The target is an acyl-CoA dehydrogenase from Streptococcus.

Target sequence: MFHEQLTEDVSHYTRNHLAGKAREYDNSQTFPEEFWQYLSKELRLFDYLITKDPQPRSFRTFLESIRIISKEFASLGSILLTQGIYAIWTLDQFGTNSQKEKYLDSLLSGEQLGGFAFSEEDIRLKKELPHTLALQTEAGWMLTGKKHMVSNANLADFLLVFARTKHLDGQEGTGIFIVNPHQEGVTVGQAIEKHGVKAMPIAPISFNNVQLEADSLLGNRFDAVDILAQVLVKMRLVISAQALGIAEGVFKKGLDYSKLKRGFGKRPIDVSVNQFKFSEIEMKLAACKAYYHEYISGSMIDDRCASMLKLLTTSTAQEVAEEVVRITGAYSFIADNDIERYVNDAKVTGLYGGSMDSLKRNIAQIWLED

Starting minibinder sequence: SRLTPDQAFRMADAMLNQLDDPDATDEELAELQAIYFGPANAKRIMDVARRTKGKSREERRQALMKLIMEILG

Co-folded model of the target and the binder:
Amino acid sequence: MFHEQLTEDVSHYTRNHLAGKAREYDNSQTFPEEFWQYLSKELRLFDYLITKDPQPRSFRTFLESIRIISKEFASLGSILLTQGIYAIWTLDQFGTNSQKEKYLDSLLSGEQLGGFAFSEEDIRLKKELPHTLALQTEAGWMLTGKKHMVSNANLADFLLVFARTKHLDGQEGTGIFIVNPHQEGVTVGQAIEKHGVKAMPIAPISFNNVQLEADSLLGNRFDAVDILAQVLVKMRLVISAQALGIAEGVFKKGLDYSKLKRGFGKRPIDVSVNQFKFSEIEMKLAACKAYYHEYISGSMIDDRCASMLKLLTTSTAQEVAEEVVRITGAYSFIADNDIERYVNDAKVTGLYGGSMDSLKRNIAQIWLED
Amino acid sequence: SRLTPDQAFRMADAMLNQLDDPDATDEELAELQAIYFGPANAKRIMDVARRTKGKSREERRQALMKLIMEILG
Repeated sequence: MFHEQLTEDVSHYTRNHLAGKAREYDNSQTFPEEFWQYLSKELRLFDYLITKDPQPRSFRTFLESIRIISKEFASLGSILLTQGIYAIWTLDQFGTNSQKEKYLDSLLSGEQLGGFAFSEEDIRLKKELPHTLALQTEAGWMLTGKKHMVSNANLADFLLVFARTKHLDGQEGTGIFIVNPHQEGVTVGQAIEKHGVKAMPIAPISFNNVQLEADSLLGNRFDAVDILAQVLVKMRLVISAQALGIAEGVFKKGLDYSKLKRGFGKRPIDVSVNQFKFSEIEMKLAACKAYYHEYISGSMIDDRCASMLKLLTTSTAQEVAEEVVRITGAYSFIADNDIERYVNDAKVTGLYGGSMDSLKRNIAQIWLED
Repeated sequence: SRLTPDQAFRMADAMLNQLDDPDATDEELAELQAIYFGPANAKRIMDVARRTKGKSREERRQALMKLIMEILG
């Protein structure tokens, strides 16, 4: 079910409160607390990621909200989608009833921020298990390892951690562990310097013999590779929504800028090459948007289709942003029109949710079978 | 107002990307520069672009940086 009223409220808030605000938060790398509280607590945006009897889950409503927000403020979109999919959806889908009772309400309200630590330096997850290790003990688990690039790391109060498991009976597997990142043995590193999505912190996290209770194991499951695979499909969809939003936002900014009469009599849009370039990128954007809407309206939510959508939307966002910079040229740096931020934000959407080659391999897999 | 060397570098790089657009004619490029910088400065920009054609990107960027500093510095 799609909730038009929520997306209308998100659109109204974005236009009236977010527009023009992203650059200051990105430049200072400051968490946008006011906007976060309104979207999470007043609008209850995250409630649409869960089923509340009698209200069914509306993943489409969440995707559209991320697209709308990301038109103006991609970093806020990234903080929201990390909370929504990595923390909330994952806990709701795979957590025990006890785990959900303990954590879900504070995540839904935005009172606690969450993240998911899974990637490691020098690990090819297709071929190798994570080096991060959870050793079973009589009291629960002991976690040791390092995660490389954790979204929301410096904001998180709730952390999911992907680890190899070694059990008391000698069995091995993979698990996802609920960790308080403020507890003894957990070290959150400095946020990395980056050029895009700057208001969302990304940092390494280290675990030095962290003591965890037995019920910290998400869903009591030891097949976390499968859980992670399902989470990453959802992340590809929400990142696709964000990338489309970035593309729509930079297109509008570029076009509005190009319609302004300059002190030398003409508008940049009056030159034929610019008319042709805007026509071509609008055509590509329209096709991208049509595929996105067809996908999110249907039941085609598998890894292959999600991979195609993510490739299309992120490549389109990068192409549109770069072409808008080319259209606006050197003068855009004098006018300070905030378009360069979009180029950098679009590049980030291409870097997470799966490498370009990994997504192409996913698409090709069906061709290689029989 | 004054440009930093870093601002001049970034502007020159963006200008070069626009001037090297395979889809644009020299007339269209000159018109765009005239819209932004005026017709006299557009002629100077297009002259530098023409004189530096075939040189390395660094050489071409340095020539445009010098001109940008003269126009805006």

All structures and binding effects described here are computed, and none has been measured.

The first round applies E28K + E31S to the binder's second helix. E28 lies against the target's V271 and V273 and hydrogen-bonds to the V273 backbone, while E31 touches V271 and forms a salt bridge with K266. Predicted binding is reduced, and the starting design remains the running best. The variant cannot be placed reliably on the target, but removing two acidic groups and adding a lysine near K266 plausibly makes the charges less compatible.

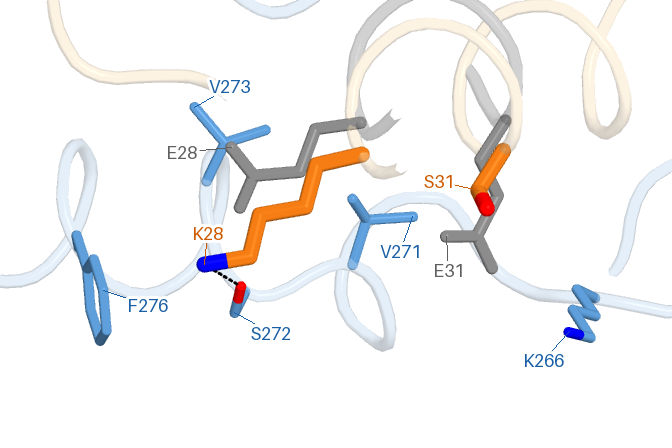
E28K + E31S near target K266, V271 and V273, with old side chains in gray, new ones in orange and target residues in blue. In every panel, a dashed line is a polar contact in that particular model; only those that persist from model to model count as bonds in the text.

Round two introduces N17M + D21R + G73N. In the first helix, N17 hydrogen-bonds through its backbone to the target's R326. D21, in the following loop, touches R326 and pairs with K277, and the terminal G73 has no lasting contact. Predicted affinity is higher, and all three mutations enter the running best. M17 rests against V325 and R326, while R21 contacts V273 and R326 and hydrogen-bonds to N274 and the V273 backbone. N73 stays off the interface. The added nonpolar contact and hydrogen bonds may together outweigh the loss of the salt bridges from both D21 and D23 to K277.

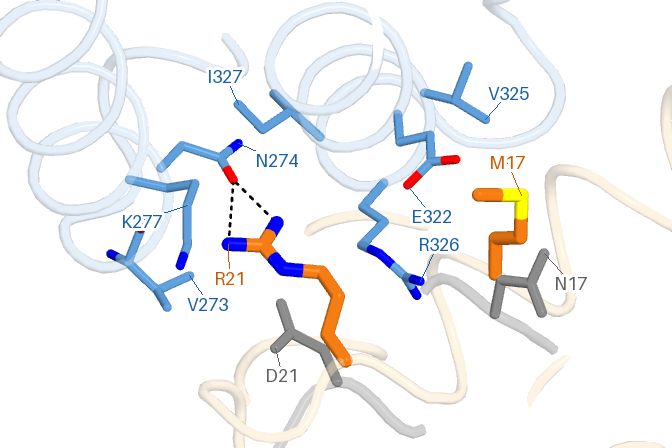
N17M and D21R with target V273, N274, K277, V325 and R326.

Round three tests E31S + Y36K in the second helix. E31 pairs with the target's K266, and the Y36 ring sits among Y257, P268, T328 and Y331. The variant is predicted to bind worse and is set aside. S31 makes no stable contact, and K36 keeps Y257 and Y331 and hydrogen-bonds to the T328 backbone, but loses P268. The missing salt bridge and a charge in largely nonpolar surroundings could both contribute.

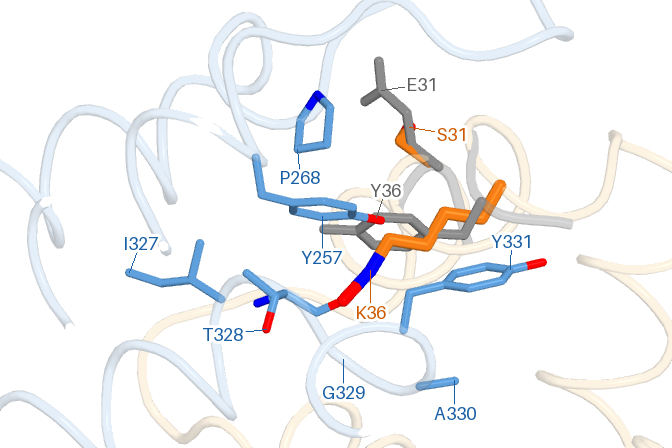
Y36K + E31S, shown with target Y257, P268, T328 and Y331.

In round four, A14V + M15A + F37A alters three nonpolar contacts. A14 and M15 of the first helix meet the target's F333 and A330, respectively, and F37 of the second meets Y331. The combination is computed to be strongly unfavorable and is dropped. No dependable bound structure emerges. Valine may crowd F333 while the two alanines leave gaps, although these effects cannot be separated.

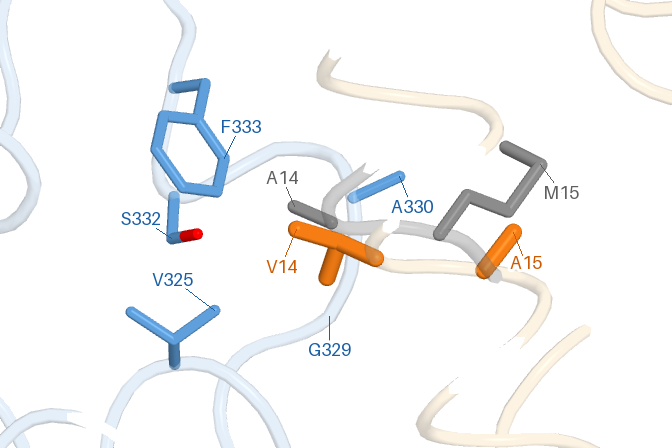
A14V and M15A beside target A330 and F333.

Round five makes M15Y + M17S, replacing the methionine on the target's A330 and the one on V325 and R326. Predicted affinity is much lower, so both methionines stay. Y15 still meets A330, but S17 only grazes R326, and a few new contacts elsewhere do not compensate. Lost nonpolar coverage at position 17 is a likely cause, though the bulkier tyrosine may share responsibility.

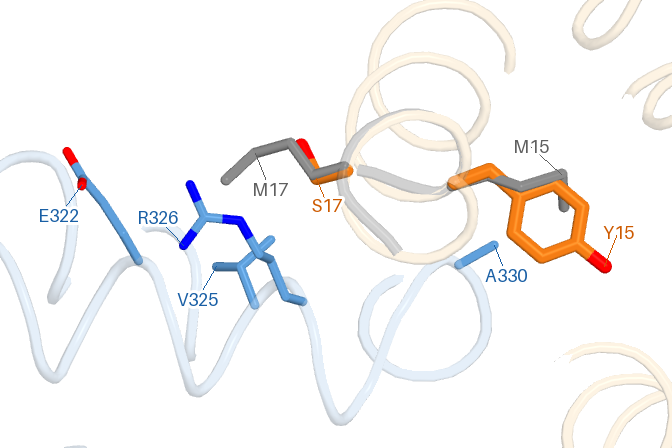
M15Y + M17S with target E322, V325, R326 and A330.

Round six combines A24F, at a loop residue touching the target's V273, with F37V, at the ring touching Y331. Predicted binding is greatly reduced, and neither mutation is kept. The modelled complex is too uncertain to interpret. A phenyl ring may not fit where alanine did, and valine may be too short to reach Y331.

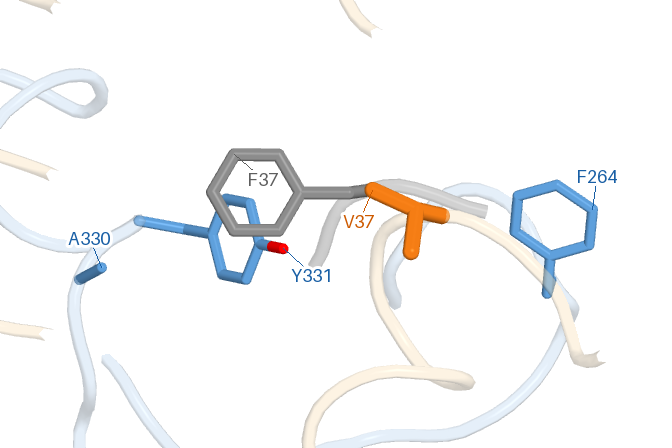
F37V with target F264, A330 and Y331.

Round seven applies M17D + R21D. M17 covers the target's V325 and R326, and R21 hydrogen-bonds to V273 and N274. This pair is computed to be unfavorable, leaving the running best as it was. D17 makes only marginal contact with R326. D21 and D23 regain their salt bridges to K277, but D21 also lies near the like-charged E323. Nonpolar contact and hydrogen bonding therefore seem to suit this patch better than added acidic groups.

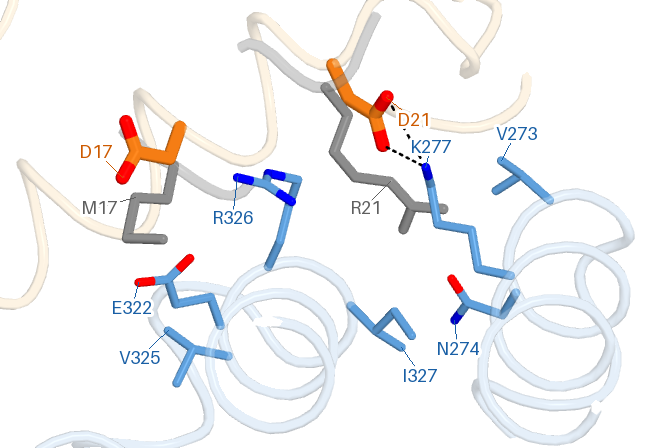
M17D + R21D among target V273, N274, K277, V325 and R326.

The mutations of round eight are R10L + D23R + F37L. R10, in the first helix, forms a salt bridge with the target's E340, the loop residue D23 touches V273, and F37 rests on Y331. The design is predicted to bind far worse and is discarded. Its position on the target is unresolved. Leucine cannot pair with E340 or reproduce an aromatic face, and R23 could be repelled by K277, so any of the three might matter.

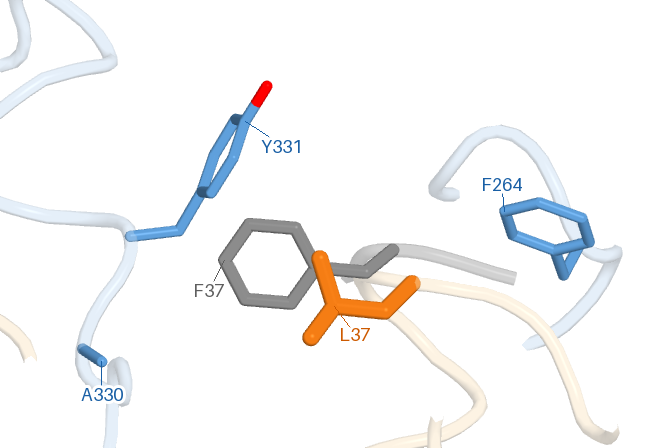
F37L near target F264, A330 and Y331.

Round nine tries Q18Y + I35V. From the first helix, Q18 hydrogen-bonds to the backbone of the target's R326 and I327. From the second, I35 nestles against R262, K266, R267 and P268. Predicted affinity is far lower, and the running best stands. No trustworthy complex is available to explain this. Tyrosine probably cannot copy the hydrogen bonds of the glutamine amide, and valine offers the target loop less surface.

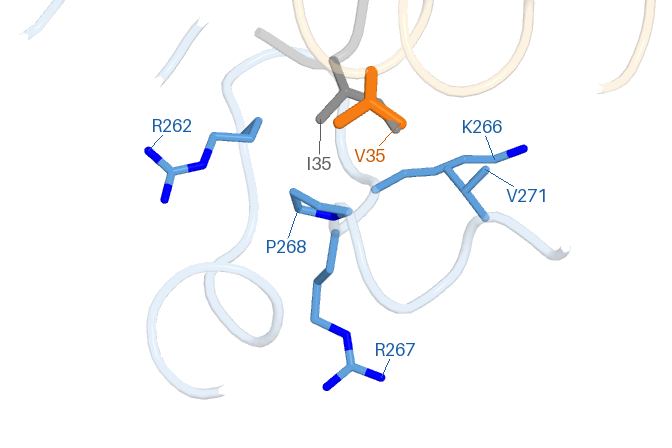
I35V beside target R262, K266, R267 and P268.

Round ten introduces P22K + A42G, in the loop after the first helix and in the third helix, respectively. Neither original residue holds a persistent contact with the target. Predicted binding is improved, and both mutations join the running best. K22 and G42 also stay clear of the target, so the contacts do not explain the gain. An effect on the binder's own shape or flexibility is possible.

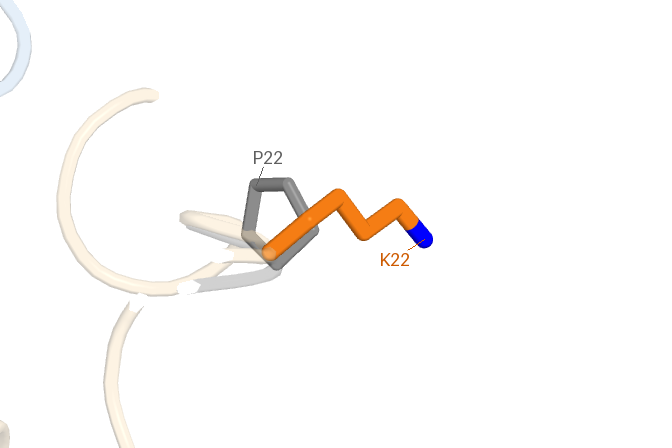
P22K, with no target residue close enough to be drawn.

In round eleven the binder receives A24G + Y36R. A24 touches the target's V273, while Y36 contacts P268, T328 and Y331 and hydrogen-bonds to the I327 backbone. The result is computed to be very unfavorable and is not carried forward. The binding arrangement is uncertain. Glycine removes the methyl group beside V273, and arginine, like the earlier lysine, may be a poor match for the surroundings of position 36.

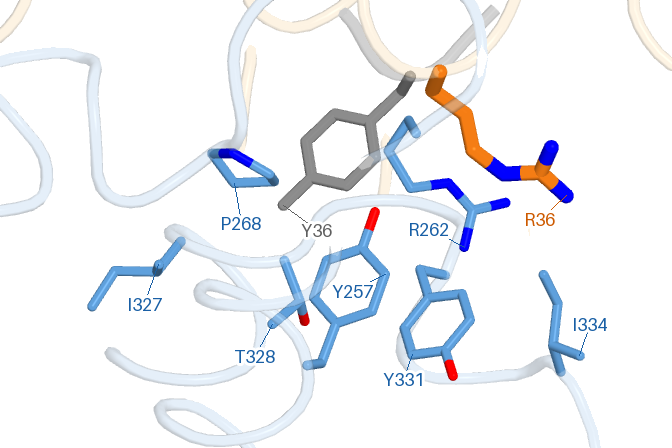
Y36R with target Y257, R262, P268, I327, T328 and Y331.

Round twelve pairs Q7L with Y36S. Q7, early in the first helix, has no consistent contact, whereas Y36 again meets the target's P268, I327, T328 and Y331. This variant is predicted to bind better and becomes the running best. L7 brushes F333 and I334, the S36 backbone hydrogen-bonds to R262, and M17 now also reaches E322. Despite its many contacts, the tyrosine is dispensable in this combination. A small neutral residue may let the helix settle where long cationic ones do not, although L7 could account for some or all of the gain.

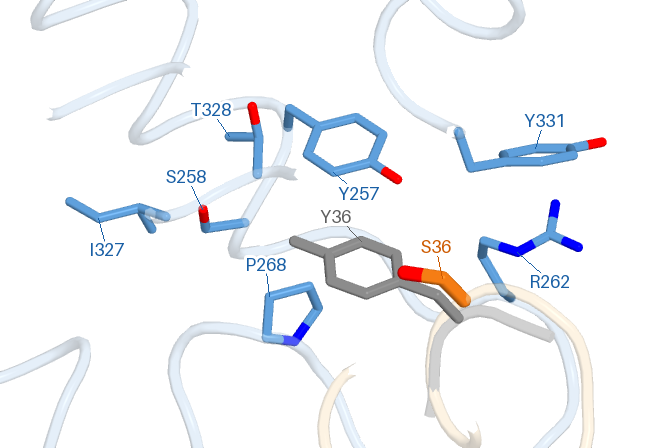
Y36S with target Y257, R262, P268 and Y331.

Round thirteen makes A34R + F37M in the second helix, where A34 lightly touches the target's F264 and F37 lies on Y331. Predicted binding is sharply reduced, and both mutations are rejected. The variant has no well-defined placement. Every replacement of F37 so far accompanies a large predicted loss, which suggests that the ring matters, but each comes with other mutations, here an arginine that could be repelled by the basic target loop nearby.

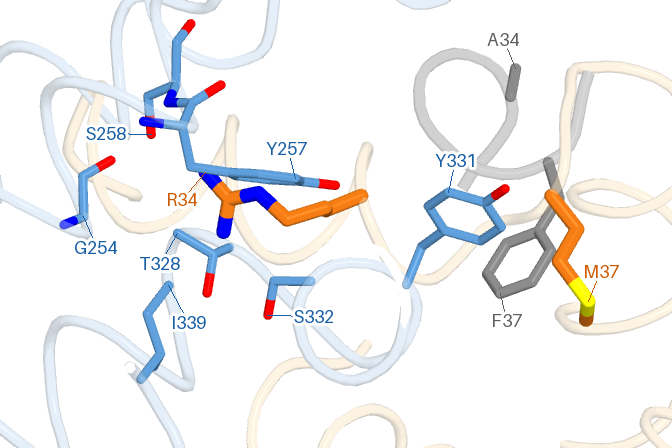
F37M + A34R laid onto the earlier design's pose, with target Y257, T328 and Y331.

Round fourteen applies I68L + L72F to the fourth helix. I68 lies off the interface, and L72 just reaches the target's Y331 and I334. Predicted binding is essentially unchanged, so the running best is retained. L68 makes no lasting contact, while F72 sits more fully against both target residues. Extra contact at this edge seems to add little.

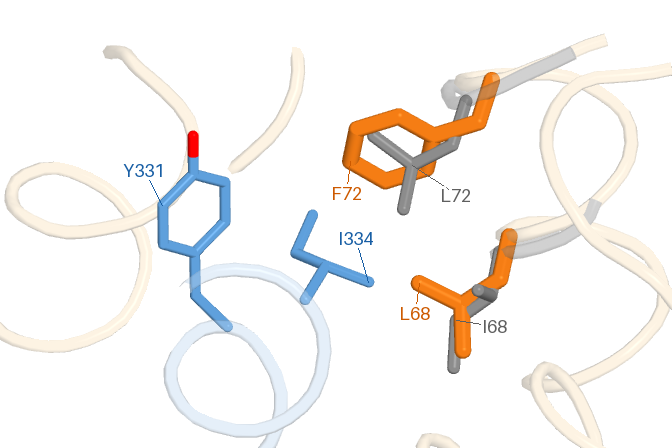
I68L + L72F with target Y331 and I334.

Round fifteen tests P39Y + L72S. P39, in the third helix, grazes the target's F264, and L72 grazes Y331 and I334. Predicted affinity is lower, and neither mutation is adopted. Both new residues lose touch with the target, and the hydrogen bond from S36 to R262 disappears. Replacing the proline may shift the neighboring backbone, or serine may weaken the binder's own hydrophobic packing.

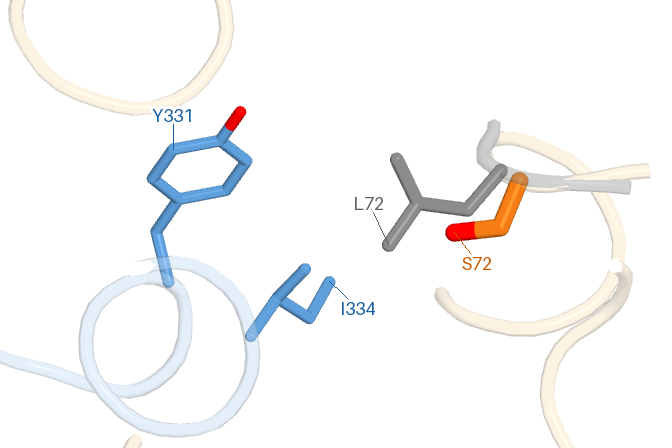
L72S near target Y331 and I334.

The best design overall is that of round twelve, carrying Q7L + N17M + D21R + P22K + Y36S + A42G + G73N. It is predicted to bind far better than the starting design, and its interface is modelled with confidence.

Final sequence: SRLTPDLAFRMADAMLMQLDRKDATDEELAELQAISFGPANGKRIMDVARRTKGKSREERRQALMKLIMEILN

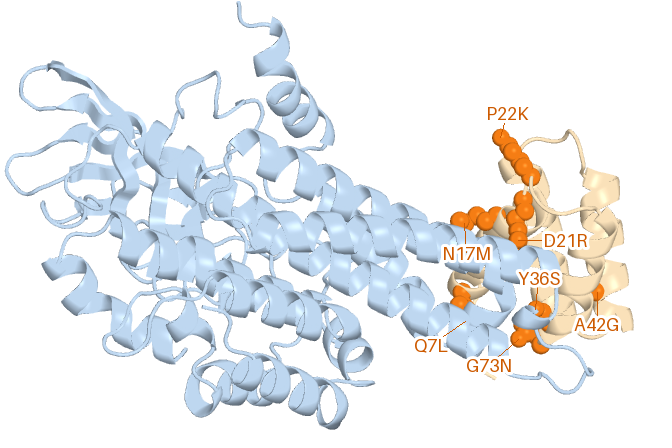
The whole final complex, with the target in pale blue, the binder in pale orange and side chains that differ from the start as orange spheres.

Against this target, the predictions favor a binder whose first helix presents nonpolar M11, a small A14 and M15 to the patch formed by A330, F333 and I334, with a long nonpolar residue at 17 across V325 and R326. Polar anchors accompany these contacts: R10 pairs with the target's E340, Q18 bonds to the backbone of R326 and I327, and R21 bonds to V273, N274 and R326. Alanine at 24 suits the contact with V273. In the second helix, the favored pattern is glutamate at 28 and 31, the latter pairing with K266, isoleucine at 35 against K266, R267 and P268, a small neutral residue at 36, and phenylalanine at 37 against Y331.

The predictions disfavor short polar residues at 17, a return to aspartate at 21, glycine or a large ring at 24, long positive side chains at 36, and loss of Q18, E31 or the F37 ring. A larger side chain at 72 brings no evident computed benefit. Because every round changes several residues, these preferences rest on combinations, and none is established for one position alone.